# Mutating a nanobody against a bacterial ubiquitin-like domain-containing protein

The target was a ubiquitin-like domain-containing protein from bacteria.

Target sequence: MENDNGKEKADKDDNKIELEFVTTGGDLTDTFPENQPLHALKRQVMQRLGLDPSQADQFTVLRDGVELDESKKLSELGLTAGTVLFIERREVVKV

Starting nanobody (VHH), numbered sequentially rather than by an antibody scheme: EVQLVESGGGLVQAGGSLRLSCVASGIIISGHVLAWYRQPPGNERDWVATIYKERTFYADSVKGRFTVSRDNAKNTLYLQMNSLEPEDTATYYCWDHRSQIWGQGTLVTVSS

Co-folded model of the target and the binder:
């Protein structure tokens, strides 16, 4: 099956991008599948860092202080390898 | 026991500069994610700048004019604000991501 969202190394192995997530539970640097929507990665990262993923709707994902559209796949967000993303409570960003 | 205390706000003319300080107690800020936010009168709180490890991040509206920094020996976060505009008028808050603690705020008023 073709899982190609672009033409990076494009071949058979590499639909992943290295990202660093920073949260209240700590930070996590890893590679993540580019085909996965950001909201799913948010929950995954929260769980890995000891936060309750059922509370994920209370948090948003920021790049340079700007909320990302979490319904988009990573490949659709214009991210580069090594990008730092912050998972912040929505009340910090908007209230 | 954990406290963040901002200072350095005041009245300044457009084009002027101010340096805000945020002194932490009850925590050691080394390694923390620290940020400045601001709340303009009658508006929502907006992100201004973040420092994490040796990296700094800025809202587009302040890039090139504001510089966030910290002095770990003094347990203090700074915001150097240059080329101030009336739109920068706000109460400025420091915030520690790990502890989720806000300071009390320091008012900056920029007159034209």
């Amino acid at each position: 099956m073709e899982n190609d969202n672009g033409k990076e190394k494009a071949d058979k192995d590499d639909n992943k991008i290295e990202l660093e997530f920073v949260t209240t539970g700590g930070d996590l640097t890893d590679t993540f599948p580019e085909n996965q929507p950001l909201h799913a990665l948010k929950r995954q990262v929260m769980q890995r860092l000891g936060l309750d993923p059922s509370q994920a709707d209370q948090f948003t994902v920021l790049r340079d202080g700007v909320e990302l559209d979490e319904s988009k796949k990573l490949s659709e967000l214009g991210l580069t390898a090594g990008t730092v993303l912050f998972i912040e409570r929505r009340e910090v960003v908007k209230v | 026991e954990v406290q963040l205390v901002e200072s350095g706000g005041g009245l300044v003319q457009a084009g002027g500069s101010l340096r805000l300080s945020c002194v932490a107690s009850g925590i050691i800020i080394s390694g923390h994610v620290l940020a400045w936010y601001r709340q303009p009168p009658g508006n929502e709180r907006d992100w201004v700048a973040t420092i994490y490890k040796e990296r700094t991040f800025y809202a587009d509206s302040v890039k090139g004019r504001f510089t966030v920094s910290r002095d770990n020996a003094k347990n203090t976060l700074y915001l150097q604000m240059n080329s101030l505009e009336p739109e920068d008028t706000a109460t400025y808050y420091c915030w520690d991501h790990r502890s989720q603690i806000w300071g009390q705020g320091t008012l900056v008023t920029v007159s034209s």

Nothing was measured in an assay; all structures and effects on binding were predicted by a model.

## The binder's CDR2 and neighboring loops

Round 1 changed the binder from F to E at position 57 in CDR2 and from H to Y at position 97 in CDR3. Given these mutations, the variant was expected to bind less well than the starting design. Neither molecule could be placed reliably on the target, so contacts offered no explanation.

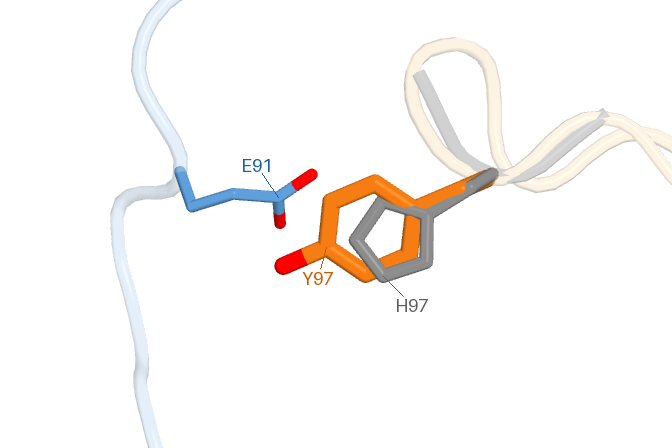
H to Y at position 97 near target E91, with the old binder overlaid on the new pose (old side chain gray, new one orange, target residues blue). Dashes in these pictures mark polar contacts in a single prediction; the text follows the consensus of the predictions, so the two can differ.

Round 2 tried F to R at position 57. Owing to this mutation, the complex was predicted to weaken. A flexible, positively charged side chain replaced an aromatic ring, and the docking remained uncertain.

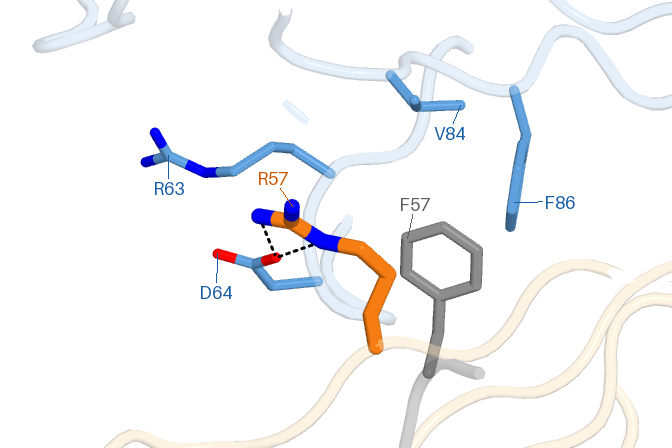
F to R at position 57, with target R63, D64, V84 and F86.

In round 3, the model said that T to D at position 50 weakened the interface. This put a negative charge in place of a small, neutral CDR2 residue, but no dependable structure showed what it faced.

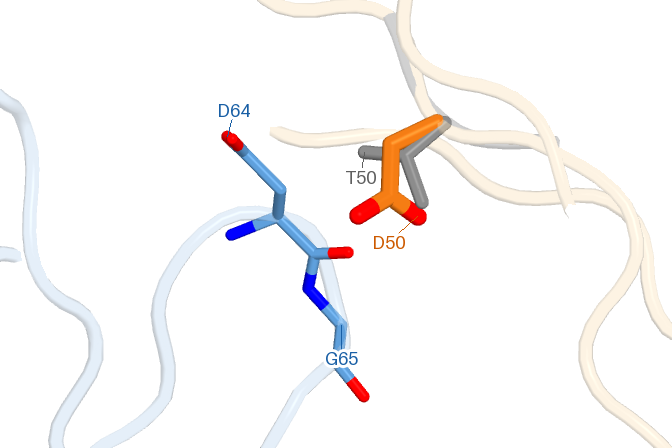
T to D at position 50 near target D64 and G65, with the old binder overlaid on the new pose.

In round 4, V to I at position 33 was predicted to be unfavorable for binding. The slightly larger hydrophobic side chain in CDR1 left the binder's placement unresolved.

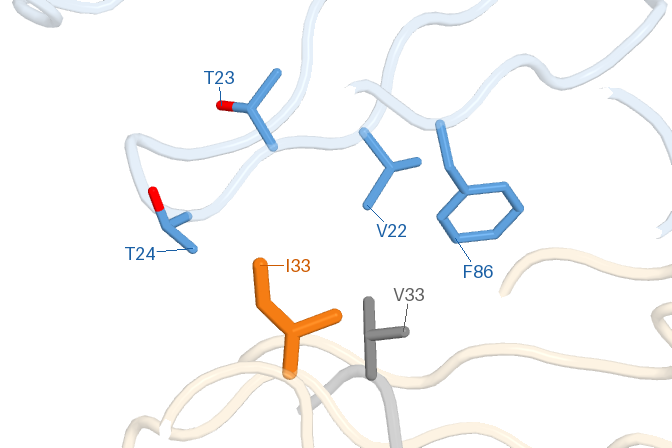
V to I at position 33, with target V22, T23, T24 and F86.

Round 5 combined K to R at position 53 with F to E at position 57, both in CDR2. Given this pair, the variant was expected to fall short of the current lead in binding. Position 53 stayed positive and position 57 became negative, with no trustworthy contacts for either.

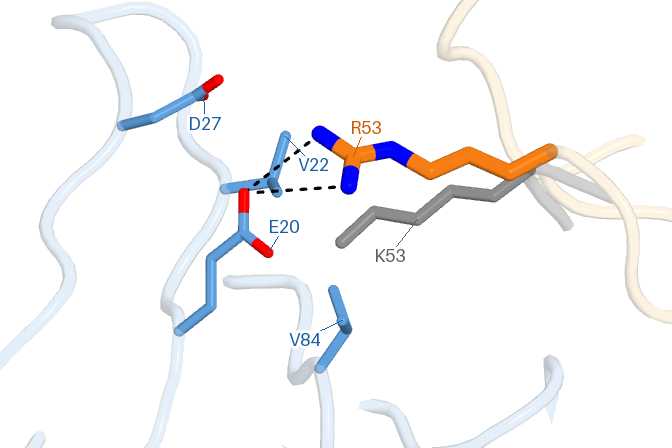
K to R at position 53 near target E20, V22, D27 and V84, with the old binder overlaid on the new pose.

In round 6, the modelled complex weakened owing to R to G at position 55. Glycine removes a charge and can loosen a loop such as CDR2, but the structures were too uncertain to establish a cause.

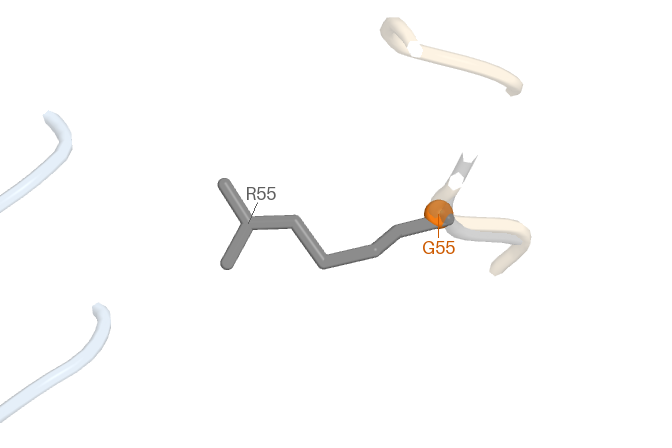
R to G at position 55, with the old binder overlaid on the new pose and no target residue near enough to draw.

Round 7 paired Y to N at position 52 with F to M at position 57. The model said the pair weakened the interface. Both CDR2 positions lost aromatic rings, and no clear binding mode emerged.

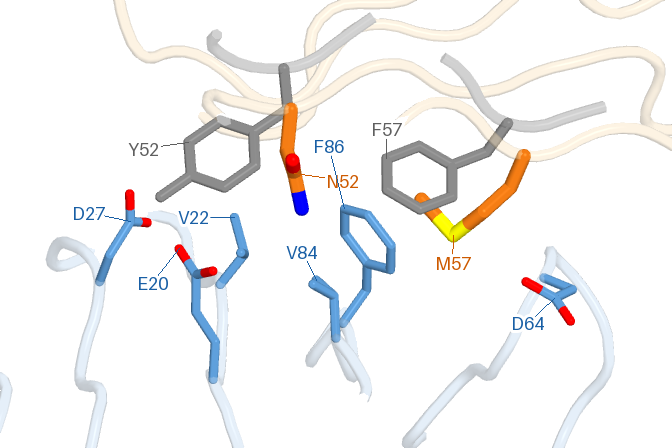
Y to N at position 52 and F to M at position 57, with target E20, V22, D27, D64, V84 and F86.

In round 8, T to S at position 50 together with F to L at position 57 was computed to be unfavorable for binding. Each side chain shrank while keeping its polar or hydrophobic character, and the docking was again too doubtful to interpret.

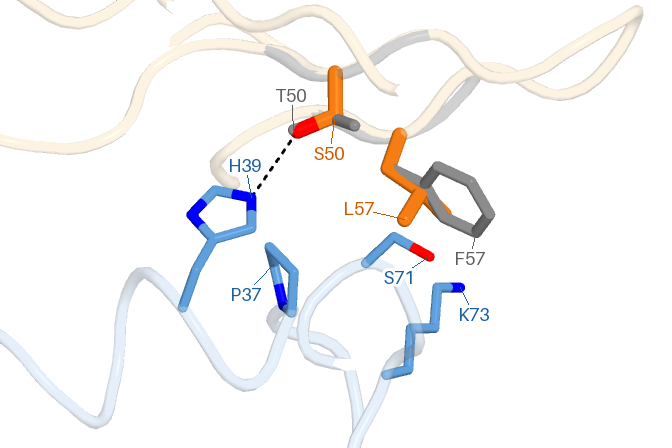
T to S at position 50 and F to L at position 57 near target P37, H39, S71 and K73, with the old binder overlaid on the new pose.

Round 9 introduced R to D at position 55 and W to N at position 95. Given these, binding was expected to be poorer than the current lead's. The pair reversed a CDR2 charge and removed a large CDR3 ring, without yielding a credible pose. The starting design remained the current lead.

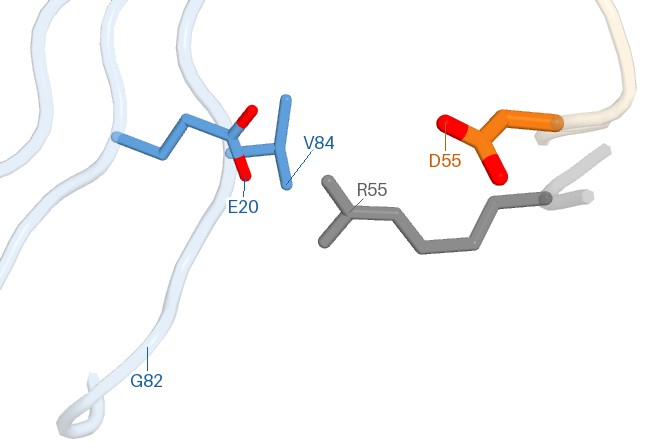
R to D at position 55, with target E20, G82 and V84.

## CDR1 and CDR2 at the target's strands and D64 loop

Round 10 combined V to P at position 33 with K to R at position 53. Owing to these mutations, the predicted complex strengthened greatly, and the variant became the current lead. The previously unplaced binder now had a well-defined pose. Its P33 rested against V22 and F86 on the target's strands, while its R53 formed salt bridges with target E20 and D27.

Proline's compact, rigid ring plausibly suited this hydrophobic patch, and arginine's broad charged tip suited the acids beside it. The round did not separate their contributions, although R53 had not been enough alongside E57 in round 5.

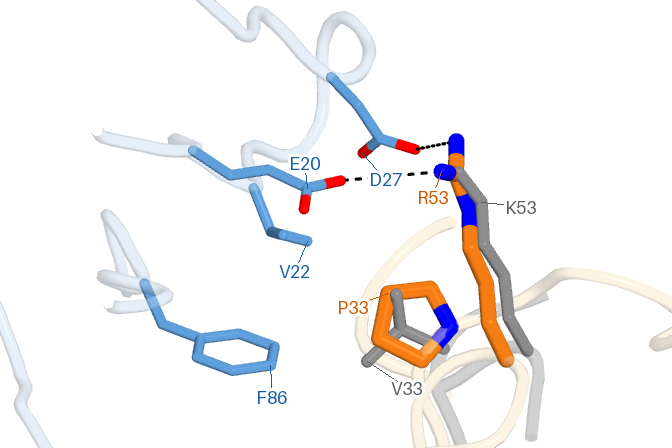
V to P at position 33 and K to R at position 53, with target E20, V22, D27 and F86.

In round 11, the model said that F to E at position 57 strengthened the interface, and the mutation was carried forward. Binder F57 had touched target V84, whereas E57 lay against target D64, a pairing of like charges that could not readily explain the gain. The pose also shifted: binder R55 gained a salt bridge to target D64, and binder Q100 met target E88. Binder R45, T50 and Y52 lost their packing against target V95, F86 and E20, respectively. The benefit may have come from this rearrangement.

The new lead differed from the round 5 variant only by P33, which showed that proline mattered to the prediction in this background.

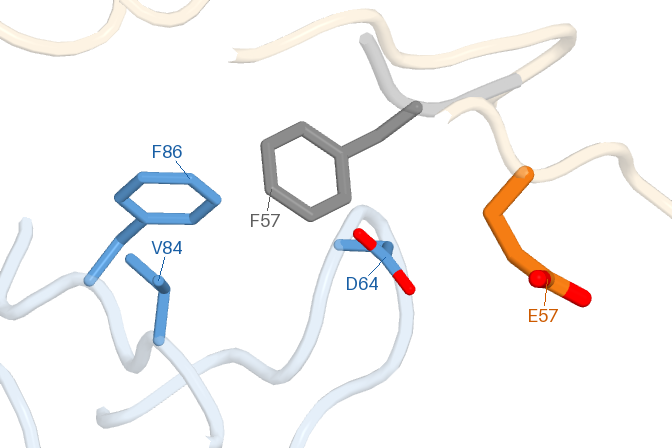
F to E at position 57, with target D64, V84 and F86.

## CDR3 and the target strand around E88

In round 12, Q to D at position 100 was predicted to be strongly unfavorable for binding. Binder Q100 had nestled against target T24 and E88 and hydrogen-bonded to the backbone of target I87. With D100, the model could no longer place the binder reliably. Aspartate was probably too short, lacked glutamine's hydrogen-bond donor, and faced repulsion from target E88.

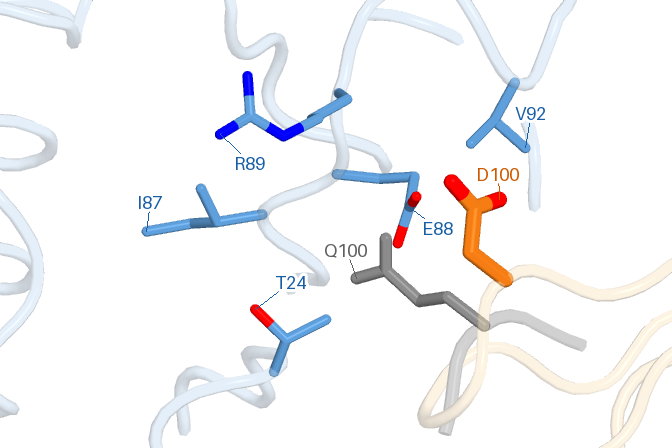
Q to D at position 100, with target T24, I87, E88, R89 and V92.

Round 13 tried H to Y at position 97. Given this mutation, the variant was expected to surpass the current lead in binding, and it took over that role. Binder H97 had leaned on target F86 and hydrogen-bonded to target E88. Y97 lay against target D64, F86 and E88 and hydrogen-bonded to the D64 backbone. Meanwhile, binder W95 gave up its hydrogen bond and packing with target E88 for the target's helical V92 and V93, and binder R45 regained target V95.

Tyrosine seemed long enough to link the target's strand and loop. The E57 and Y97 pair had fared poorly in round 1, so its value apparently depended on the background established in round 10.

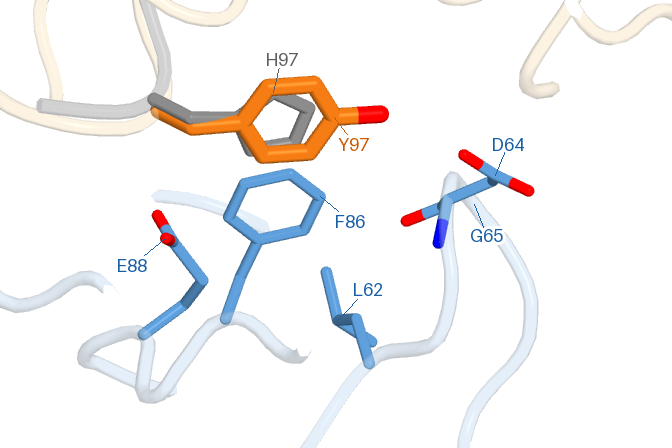
H to Y at position 97, with target L62, D64, G65, F86 and E88.

## The binder's loops around target E20, V22 and F86

Round 14 tested R to Y at position 53. Owing to this mutation, the modelled complex weakened sharply. Binder R53 had held a salt bridge with target E20, and the Y53 variant had no dependable pose. A neutral ring presumably could not replace that attraction.

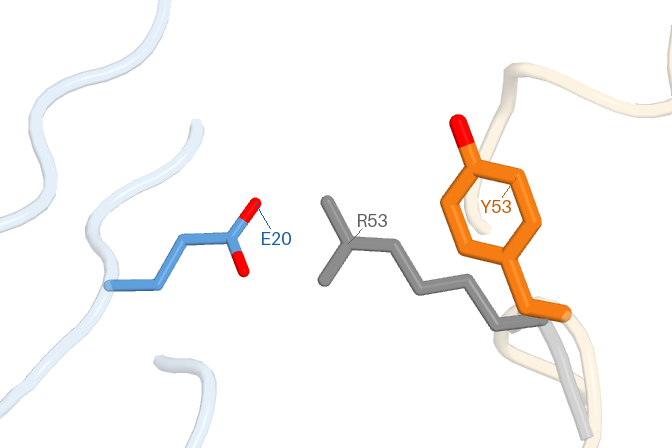
R to Y at position 53 near target E20, with the variant overlaid on the earlier design's pose.

In round 15, the model said that Y to F at position 97 greatly weakened the interface. The ring still touched target F86 and E88, but lost its hydrogen bond and packing with target D64 and met target V22 and T23 instead. Binder P33 lost target V22, and binder W95 traded target V93 for E88. Binder R55 exchanged its salt bridge to target D64 for contact with target V84 and a hydrogen bond to the G82 backbone. Since only a hydroxyl had been removed, that group probably held the ring toward the target's loop and kept the other contacts aligned.

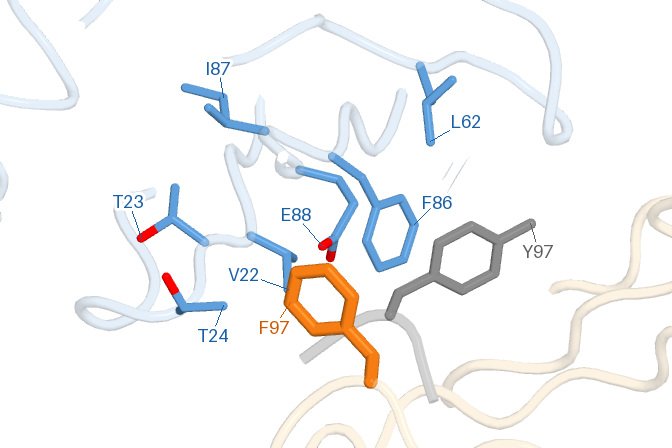
Y to F at position 97, with target V22, T23, T24, L62, F86, I87 and E88.

In round 16, H to R at position 32 was computed to be highly unfavorable for binding. Neither residue at this CDR1 position touched the target consistently, so direct contacts did not explain the result. Elsewhere, binder T50 moved from target D64 to F86, and binder Y52 gained packing against target E20 and V22. Binder R55 lost its salt bridge to target D64, and binder W95 lost target V93. The longer, charged side chain may have disturbed the fit indirectly.

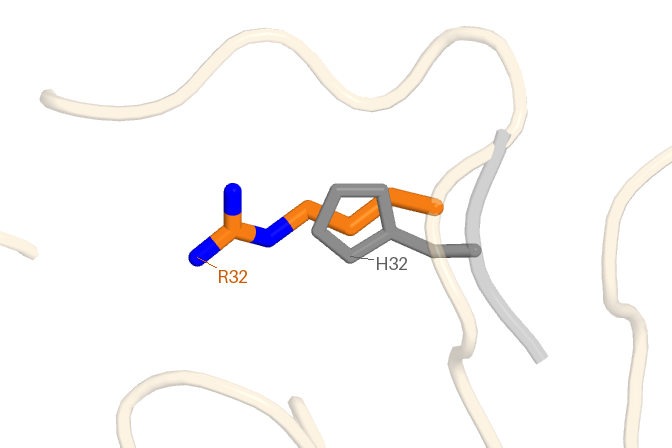
H to R at position 32, with no target residue near enough to draw.

Round 17 tried Y to F at position 52. Given this mutation, the variant was expected to fall far short of the current lead in binding. Binder Y52 had hydrogen-bonded to target E20 and rested on target V84, whereas F52 left the docking uncertain. As at position 97, the ring alone appeared insufficient without its hydroxyl.

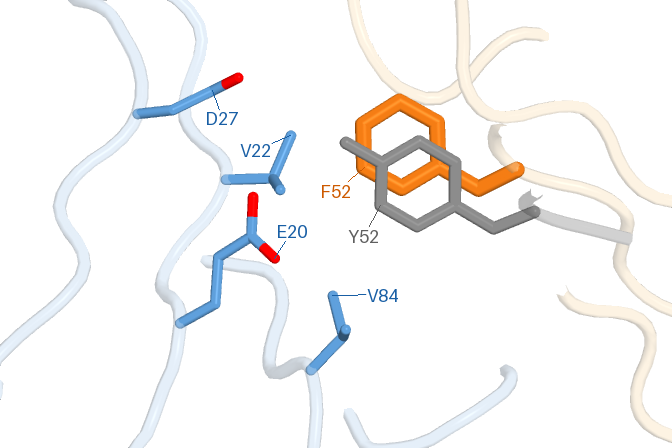
Y to F at position 52, with target E20, V22, D27 and V84.

Round 18 combined Y to L at position 97 with R to K at position 98, both in CDR3. Owing to this pair, the predicted complex became much weaker. Binder Y97 had spanned target D64, F86 and E88, while binder R98 had lain on target V22 and formed a salt bridge with target D27. The variant could not be positioned reliably. Leucine lacks tyrosine's ring and hydroxyl, and lysine offers fewer hydrogen-bond donors than arginine, but the loss could not be assigned to either alone.

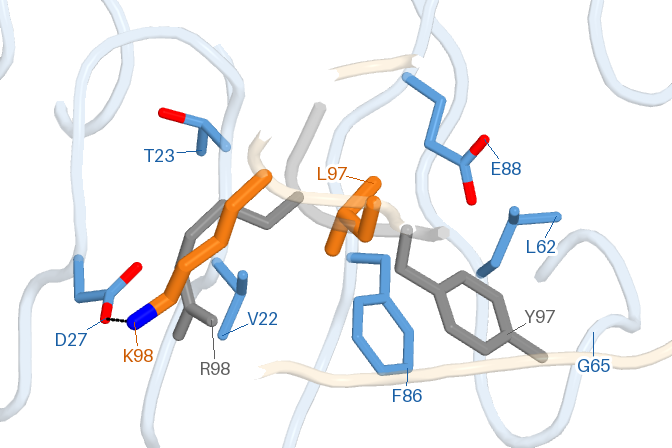
Y to L at position 97 and R to K at position 98, with target V22, T23, D27, L62, G65, F86 and E88.

## The whole interface

The best design came from round 13, carrying P33, R53, E57 and Y97. It had a confidently modelled interface and was predicted to bind far better than the starting nanobody.

Final sequence: EVQLVESGGGLVQAGGSLRLSCVASGIIISGHPLAWYRQPPGNERDWVATIYRERTEYADSVKGRFTVSRDNAKNTLYLQMNSLEPEDTATYYCWDYRSQIWGQGTLVTVSS

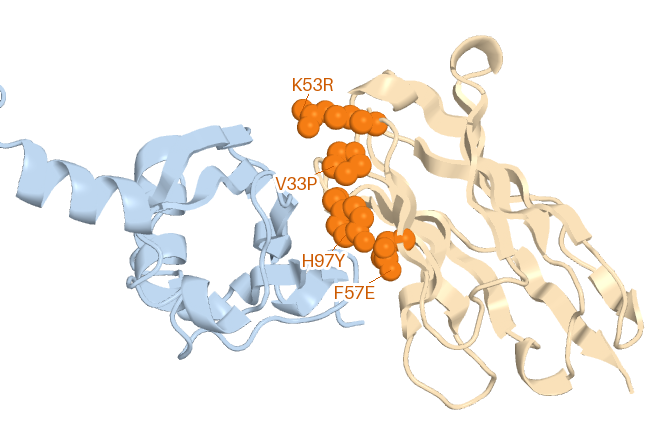
The final complex, with the target in pale blue, the binder in pale orange and the side chains that differ from the start as orange spheres.

The predictions favored a binder that covered the target's hydrophobic V22 and F86 and offered charged or hydrogen-bonding partners to the surrounding acids. On the binder, this meant proline at position 33 over the patch, arginine at 53 and tyrosine at 52 toward target E20, tyrosine at 97 reaching the target's D64 backbone, and neutral glutamine at 100 along the target's I87 to R89 strand. Glutamate at 57 helped only once P33 and R53 were present, probably indirectly.

The favored design also paired binder R55 and R98 with target D64 and D27, respectively. Binder W47 and T50 lay against the target's D64 loop, and binder R45, W95 and W102 covered the target's C-terminal valines. None of these positions was tested alone in the settled pose.

The predictions argued against removing the tyrosine hydroxyl at binder position 52 or 97, replacing the positive charge at 53 with a neutral ring, or placing a short acid at 100 beside target E88. They also disfavored arginine at binder position 32, even though it made no lasting contact with the target.